Scientist: Which surface of the target, a bacterial DUF5615 domain-containing protein, does this nanobody cover?

Target: MAGAPDAEVYQTALGKEAVLVTTDRGFGDVRSYPPSSHHGIIVLNVSPDPGQVRAVHRTLTMMLQTETSFAGTLFIVDGKKYRKRKQP

Starting binder: EVQLVESGGGLVQAGGSLRLFCAASGFPSDNYPVAWLRQAPGKRREWVAYIFSDGAIDYADSVRDRFTISRDNAKNTVSLQMNSLKPEDTAIYFCAALEFVTVRKMKRGFFVFHWGQGTQVTVSS

Predicted starting complex, target first:
């Protein structure tokens, strides 16, 4: 459920100056989480499975092979494809 | 304030060995997943080795049987032992780690992806 817990997740990632990786599609809302405000958000648009850490890790390393920076960018990952959004 | 620091790089002759280290500071000491990647001059970054939270390990075919990834939880480090080095192993080596972060102590969490600045390995022929 979106709200105060989601805001705490977001603020924690900001405090760590790090890329937030989540299956929670609510973090794809650019009005709530403007790309210019964060160090990168990667939303994995897949069925939630707590045991899918390996799949998540492999997707992230594939993106590292392609992307030079995640900062200021929202990534939406669907299977092996992804799209990105940047805005001022 | 340092998050991930790679070390152990240097110059070595072909056939030689090096051991790289990925030190995580400011993180809880847990079995977080770690990848080693490398980027040779003029090439794209490529993955080299994984160690996952459950202890599973995988290697790129080009380094299988020559490189060994291992974890030392007491020192909060992951290392990459590189044997039988070849000139084509010359690259900047990076570690990347996936941290699980818990909010409100209620097992509600998310992942944070961290990436080091790299350490240079040069293998002379």
């Amino acid at each position: 459920m979106a709200g105060a817990p989601d805001a705490e997740v977001y603020q924690t990632a900001l405090g760590k100056e790090a890329v937030l990786v989540t299956t929670d599609r609510g973090f794809g809302d650019v009005r709530s989480y403007p790309p210019s405000s964060h160090h990168g958000i990667i939303v994995l648009n897949v069925s939630p499975d707590p045991g899918q850490v390996r799949a998540v890790h492999r997707t992230l390393t594939m993106m590292l092979q392609t992307e030079t920076s995640f900062a200021g960018t929202l990534f939406i990952v669907d299977g092996k494809k992804y799209r990105k959004r940047k805005q001022p | 304030e340092v998050q991930l620091v790679e070390s152990g790089g240097g110059l070595v002759q072909a056939g030689g060995s090096l051991r790289l280290f990925c030190a995580a500071s400011g993180f809880p000491s847990d079995n977080y997943p770690v990848a080693w990647l490398r980027q040779a001059p003029g090439k794209r970054r490529e993955w080299v080795a994984y160690i996952f939270s459950d202890g599973a390990i995988d290697y790129a075919d080009s380094v299988r049987d020559r490189f060994t990834i291992s974890r030392d939880n007491a020192k909060n480090t992951v290392s990459l032992q590189m044997n039988s080095l070849k000139p084509e192993d010359t690259a900047i080596y990076f570690c990347a780690a996936l941290e699980f972060v818990t909010v409100r102590k209620m097992k509600r969490g998310f992942f944070v992806f961290h990436w080091g600045q790299g350490t240079q390995v040069t293998v002379s022929s």

Colleague: It covers several helices and a strand edge, where hydrophobic target residues such as L20, L60, L64 and F70 are bordered by charged ones. Numbering is sequential along each chain. All structures and effects here are predicted rather than measured, and real binding may differ.

Scientist: Binder D58 forms a salt bridge with target R58, F110 rests on target V9, T12 and L20, and F113 on target L60, L64 and F70. Is D58->E/F110->L/F113->M worth it?

Colleague: Probably not; predicted binding falls sharply, with no reliable docking. Losing aromatic bulk may be responsible, though no change is isolated. The start remains the parent, the design we build on.

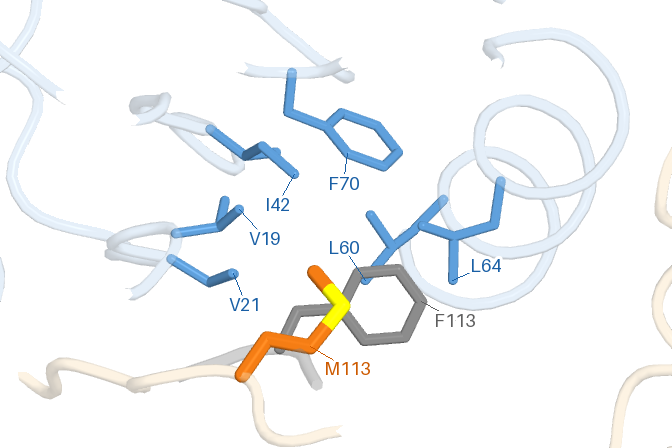
F113->M by target L60, L64 and F70, with the old side chain gray, the new orange and target residues blue. Dashes in these pictures mark polar contacts in a single prediction; some don't hold up in repeat predictions, and the text doesn't count them.

Scientist: Binder M106 and G109 lack steady contacts, while F111 pairs backbones with target V21 and touches target V53. What's the effect of M106->I/G109->D/F111->Y, all in CDR3?

Colleague: Positive, as modelled, making this the parent. I106 reaches target P5 and E8, Y111 adds packing against target V21, and D109 has no lasting partner. Either added patch of packing could explain the gain.

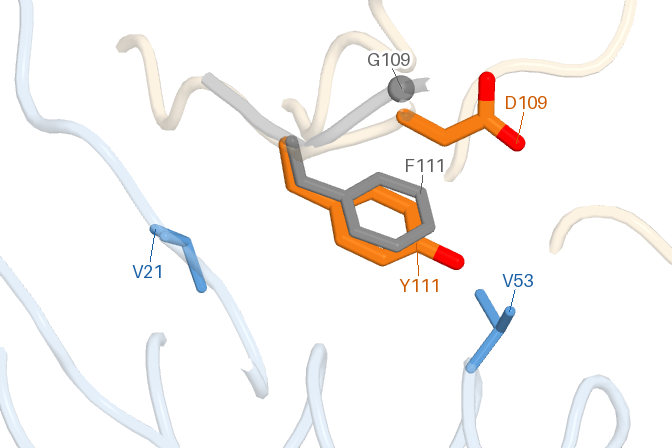
F111->Y and G109->D, with target V21 and V53.

Scientist: Binder D58 pairs with target R58, and R108 with target D6 and D24 while touching V9. Does D58->H/R108->W lose affinity?

Colleague: Yes, a large loss is predicted, and the binder's placement becomes uncertain. Removing charge pairs at separate sites may cost too much, or tryptophan may not fit.

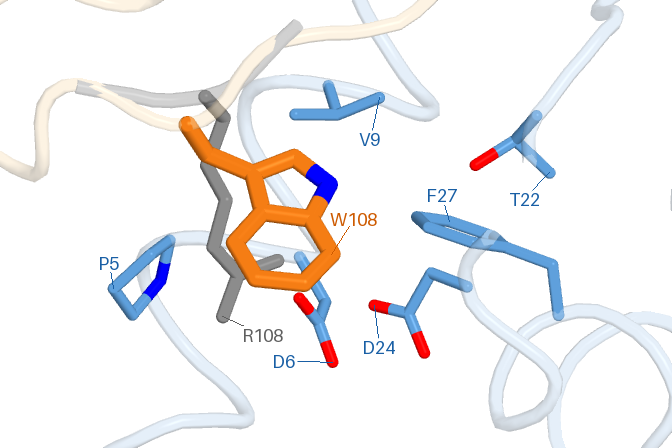
R108->W by target D6, V9 and D24.

Scientist: Binder E99 forms a salt bridge with target K16, and Y111 lies against target V21 and V53. Is E99->Y/Y111->F worthwhile?

Colleague: Probably not; expected binding drops steeply, with no dependable pose. The starting design docks with F111, so I suspect the lost salt bridge, but cannot separate the changes.

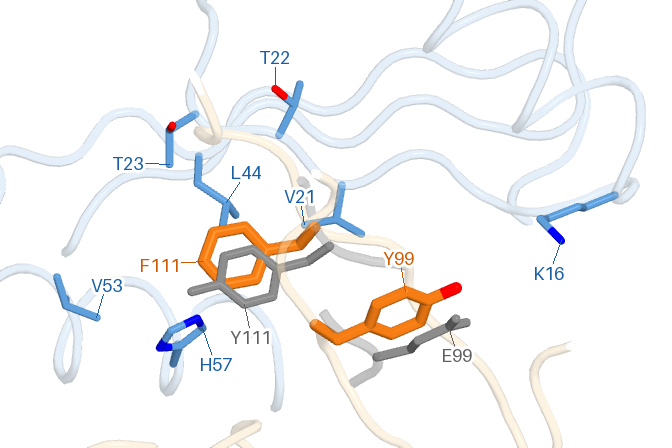
Y111->F and E99->Y, with target K16, V21 and V53.

Scientist: Binder P33, in CDR1, sits against target H57, and D58, in CDR2, pairs with target R58. Your verdict on P33->S/D58->E?

Colleague: Positive for predicted binding, so both carry forward. S33 only grazes target V53 and H57, E58 keeps the salt bridge, and binder A35 now meets target H57. Glutamate's longer reach or a backbone freed from proline may help the binder settle.

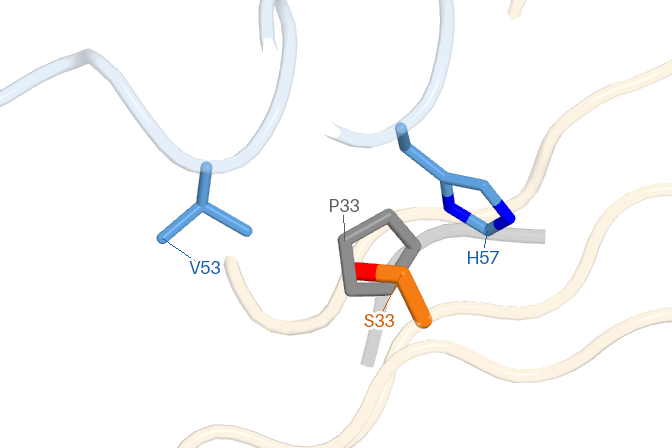
P33->S beside target V53 and H57.

Scientist: Binder K105 brushes target E8. F113 pairs backbones with target V19 and covers target L60, L64 and F70. Does K105->G/F113->L cost affinity?

Colleague: Yes, predicted affinity falls. G105 has no stable contact, and L113 keeps the backbone bond but leaves target L64. Leucine probably fills this hydrophobic patch less completely.

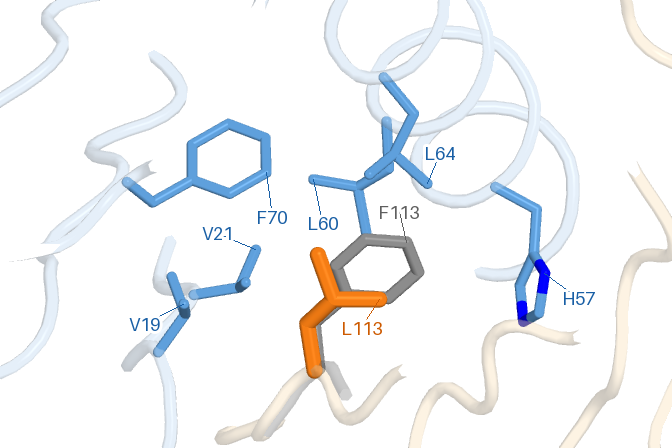
F113->L among target V19, L60, L64 and F70.

Scientist: I'm considering D54->W/F110->L. Binder D54 pairs with target R54, and F110 covers target V9, T12 and L20. Worth it?

Colleague: Probably not; computed binding is far weaker, and no convincing complex emerges. A charge pair and an aromatic ring disappear together, and either could matter.

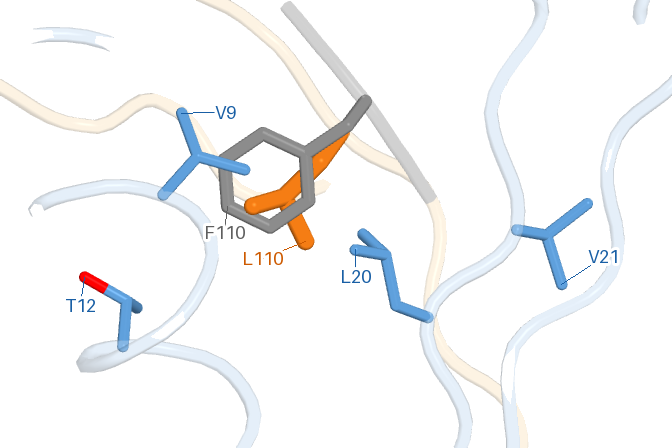
F110->L by target V9, T12 and L20.

Scientist: Binder K105 skims target E8, R108 pairs with target D6 and D24, and Y111 contacts target V21, V53 and V56. What's the effect of K105->F/R108->H/Y111->F?

Colleague: Strongly negative in the prediction. With no trustworthy pose, the contacts cannot tell us which change is responsible.

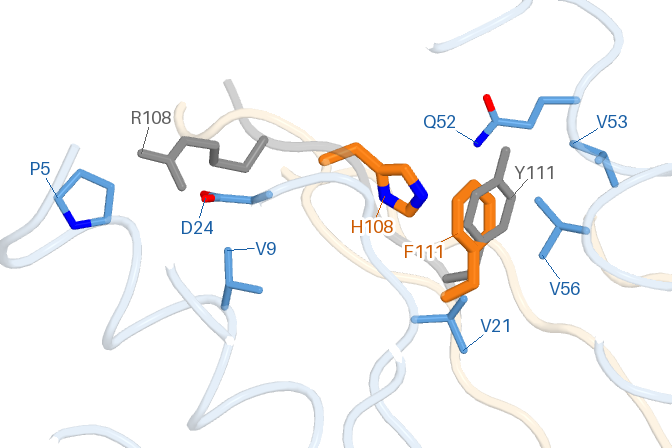
Y111->F and R108->H, overlaid on the parent's pose, with target V9, V21, D24 and V53.

Scientist: Binder S33 grazes target V53 and H57, while L98 leans on target V56 and H57. Does S33->M/L98->K lose affinity?

Colleague: Yes, a great deal by prediction, and docking is uncertain. Lysine may bury an unpaired charge, or methionine may crowd the target helix.

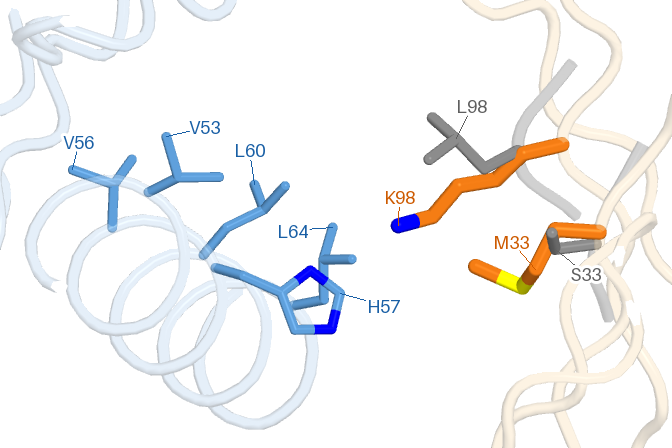
L98->K and S33->M by target V53, V56 and H57.

Scientist: Binder L98 and Y111 both touch target V56, and Y111 also holds target V21. Is L98->Y/Y111->K worth making?

Colleague: Probably not; binding is predicted to fall heavily, leaving no credible placement. This largely nonpolar surface may suit neither a bulkier residue at 98 nor a charge at 111.

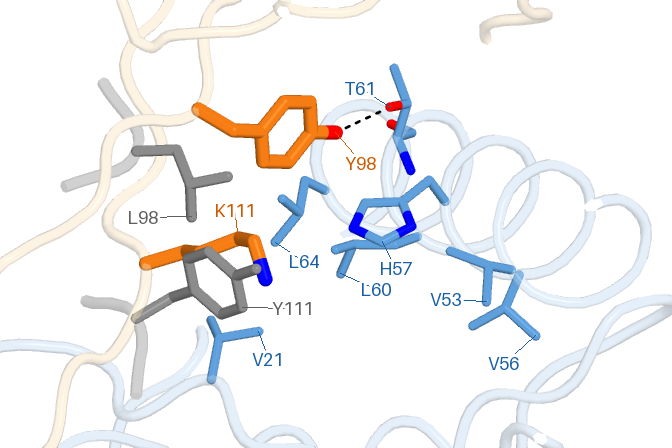
Y111->K and L98->Y, with target V21, V56, H57 and L60.

Scientist: Binder P28 and K105 lightly touch target K16 and E8 respectively, and F113 spans target L60, L64 and F70. P28->T/K105->G/F113->L?

Colleague: Negative, as computed. T28 and G105 hold no steady contacts, and L113 now keeps target L64 but loses L60. Again leucine seems too small to span the patch.

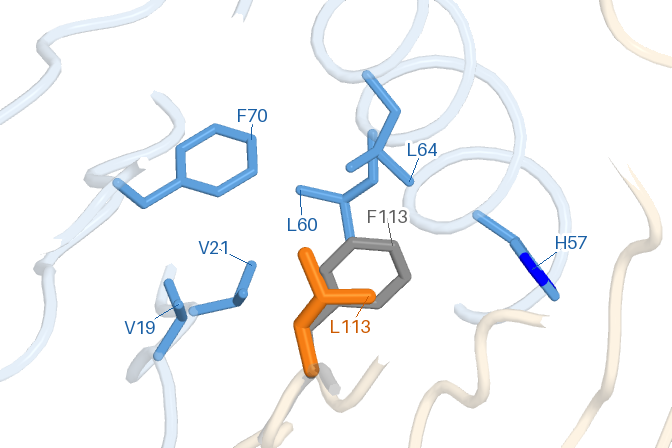
F113->L beside target L60, L64 and F70.

Scientist: Binder S53 just reaches target V53, and F110 nestles against target V9, T12 and L20. Does S53->W/F110->M lose affinity?

Colleague: Yes, a large loss is expected, with no settled pose. Tryptophan may be too bulky there, or flexible methionine may be a poor substitute for the flat ring.

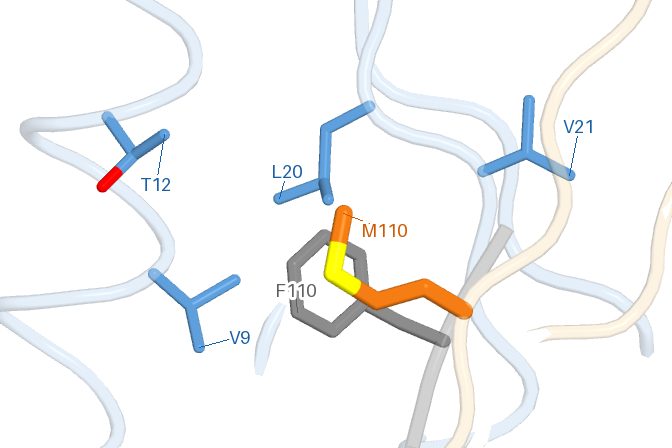
F110->M by target V9, T12 and L20.

Scientist: Binder F52 lies on target R54 and H57, K105 brushes target E8, and I106 meets target P5 and E8. Is F52->S/K105->G/I106->S worth it?

Colleague: Not for binding; little change is predicted, and the parent stays. S52 lets go, while G105 and S106 just skim target P5. New contacts, including a hydrogen bond from binder S33 to target H57, may compensate.

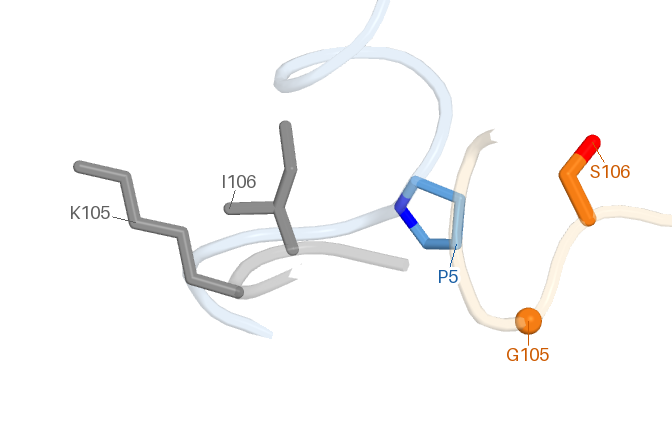
I106->S and K105->G near target P5, with the parent overlaid on the new pose.

Scientist: In the parent, binder R104 has no regular partner, and I106 rests on target P5 and E8. What's the effect of R104->P/I106->S?

Colleague: Positive for modelled binding, and this becomes the parent. P104 grazes target E8, while S106 keeps target P5 and hydrogen-bonds to E8 through both backbone and side chain. The backbone of binder K105 bonds to E8 too. Serine suits that acidic neighbour, and proline may steady the loop.

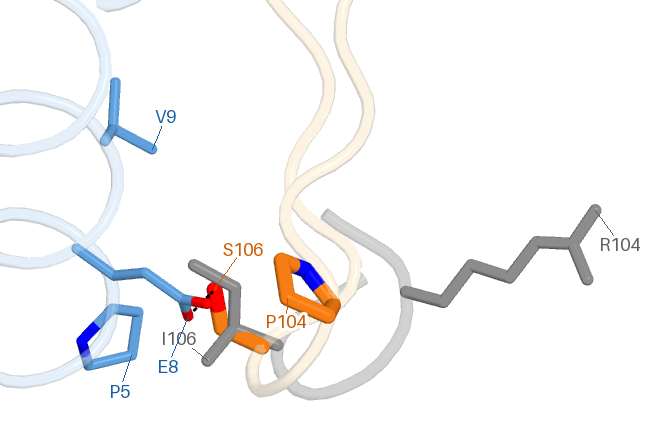
I106->S and R104->P, with target P5, E8 and V9.

Scientist: Binder D54 pairs with target R54, F113 covers target L60, L64 and F70, and H114 touches target A18. Does D54->Y/F113->L/H114->L lose affinity?

Colleague: Yes, predicted affinity drops sharply. Y54 finds no partner, L113 trades packing on target L60 for V19, and L114 stays on target A18. The broken salt bridge may compound leucine's poorer fit, even though binder E58 picks up target R54.

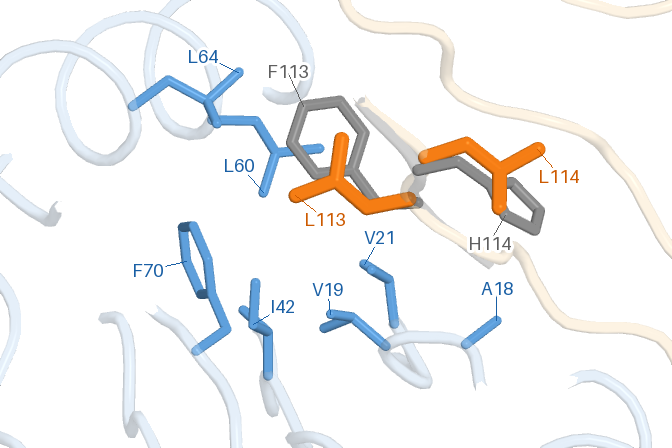
F113->L and H114->L, with target A18, V19, L60, L64 and F70.

Scientist: Binder F52 contacts target R54 and H57, F110 target V9, T12 and L20, and F113 target L60, L64 and F70. Is F52->S/F110->V/F113->L worthwhile?

Colleague: Probably not; computed binding is much weaker. S52 disengages, V110 swaps target T12 for T22, and L113 gains target V19 but leaves both L60 and L64. Since S52 is tolerated in an earlier design, I suspect mainly the smaller CDR3 side chains.

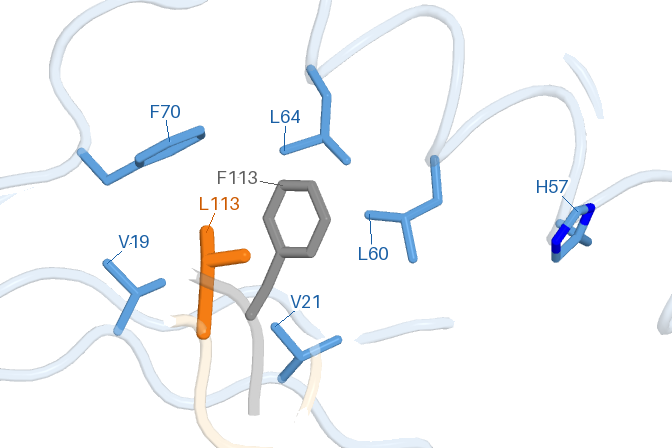
F113->L near target V19, L60, L64 and F70.

Scientist: Binder K105 holds target E8, R108 forms salt bridges with target D6 and D24, and V112 touches target A13, K16 and A18. K105->G/R108->H/V112->R?

Colleague: Positive, by prediction, giving a new parent with a shifted pose. G105 releases target E8. H108 gives up the salt bridges, lies against target V9, L20 and T22, and hydrogen-bonds to T22. R112 keeps target A18 and bonds to the backbone of target K16. The strand pairing also slides, so binder D109 pairs with target V21 and Y111 with target V19. H108 also appears in a design with far weaker predicted binding, so the gain probably depends on the combination.

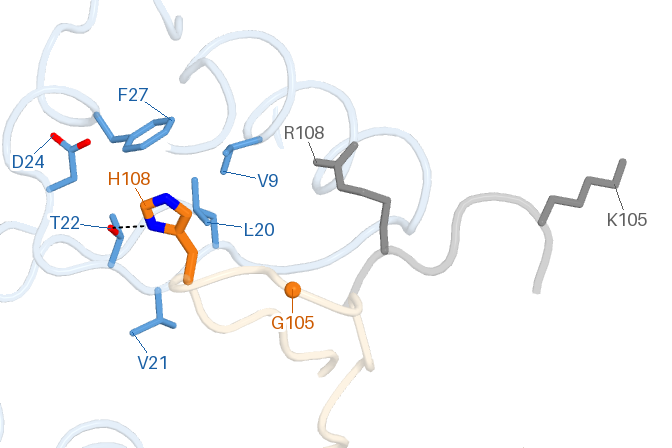
R108->H and K105->G by target V9, L20, T22 and D24, with the previous parent overlaid on the new pose.

Scientist: Binder D109 pairs backbones with target V21, and R112 contacts target K16 and A18. Does D109->F/R112->K lose affinity?

Colleague: No, predicted affinity is about the same, so the parent stays. F109 keeps the backbone bond and adds packing on target V53 and V56. K112 touches target E17 and A18 but loses the bond to K16. These effects may cancel.

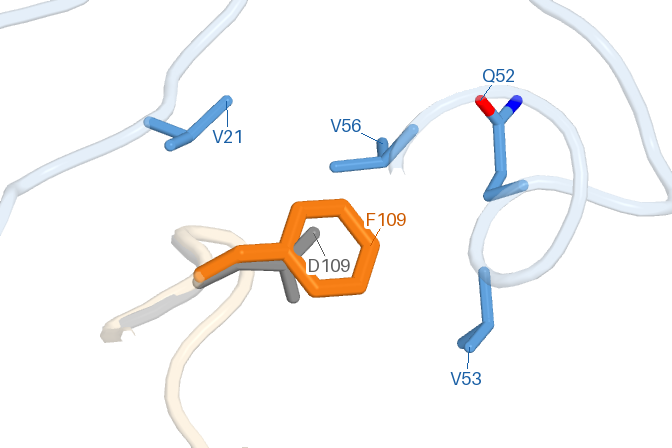
D109->F by target V21, V53 and V56.

Scientist: Which design is best overall?

Colleague: The current parent, which carries P33->S/D58->E/R104->P/K105->G/M106->S/R108->H/G109->D/F111->Y/V112->R. It is predicted to bind far better than the start, with a confidently modelled interface.

Final binder: EVQLVESGGGLVQAGGSLRLFCAASGFPSDNYSVAWLRQAPGKRREWVAYIFSDGAIEYADSVRDRFTISRDNAKNTVSLQMNSLKPEDTAIYFCAALEFVTVPGSKHDFYRFHWGQGTQVTVSS

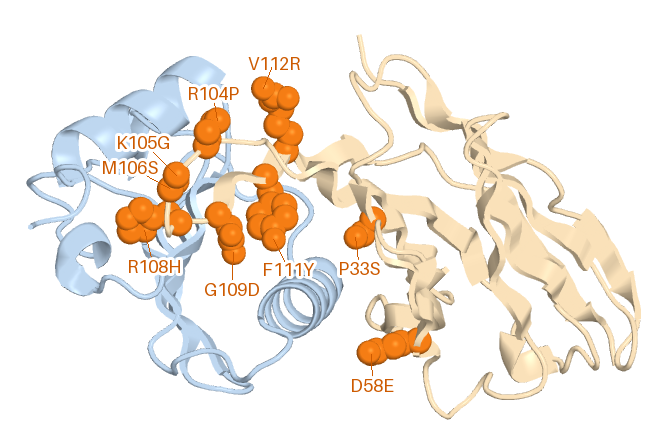
The whole final complex, with the target pale blue, the binder pale orange and side chains that differ from the start as orange spheres.

Scientist: So what does this target want from a binder?

Colleague: The predictions favor a CDR3 that pairs with the target strand at V19 and V21 and lays aromatic rings alongside it: binder F110 on target V9, T12 and L20, Y111 by target V21, V56 and H57, and F113 on target L60, L64 and F70. Binder L98 and framework residues L37, R45, W47 and W115 extend that cover from target L60 to T68.

Around this core, they favor acidic residues at binder 54 and 58 facing target R54 and R58, and hydrogen-bonding side chains at binder 33, 108 and 112. They disfavor designs that replace the ring at binder 110 or 113, put lysine at 98 or 111, or swap the acids at 54, 58 or 99 for rings. Since the changes come in groups, each single-position preference remains an inference.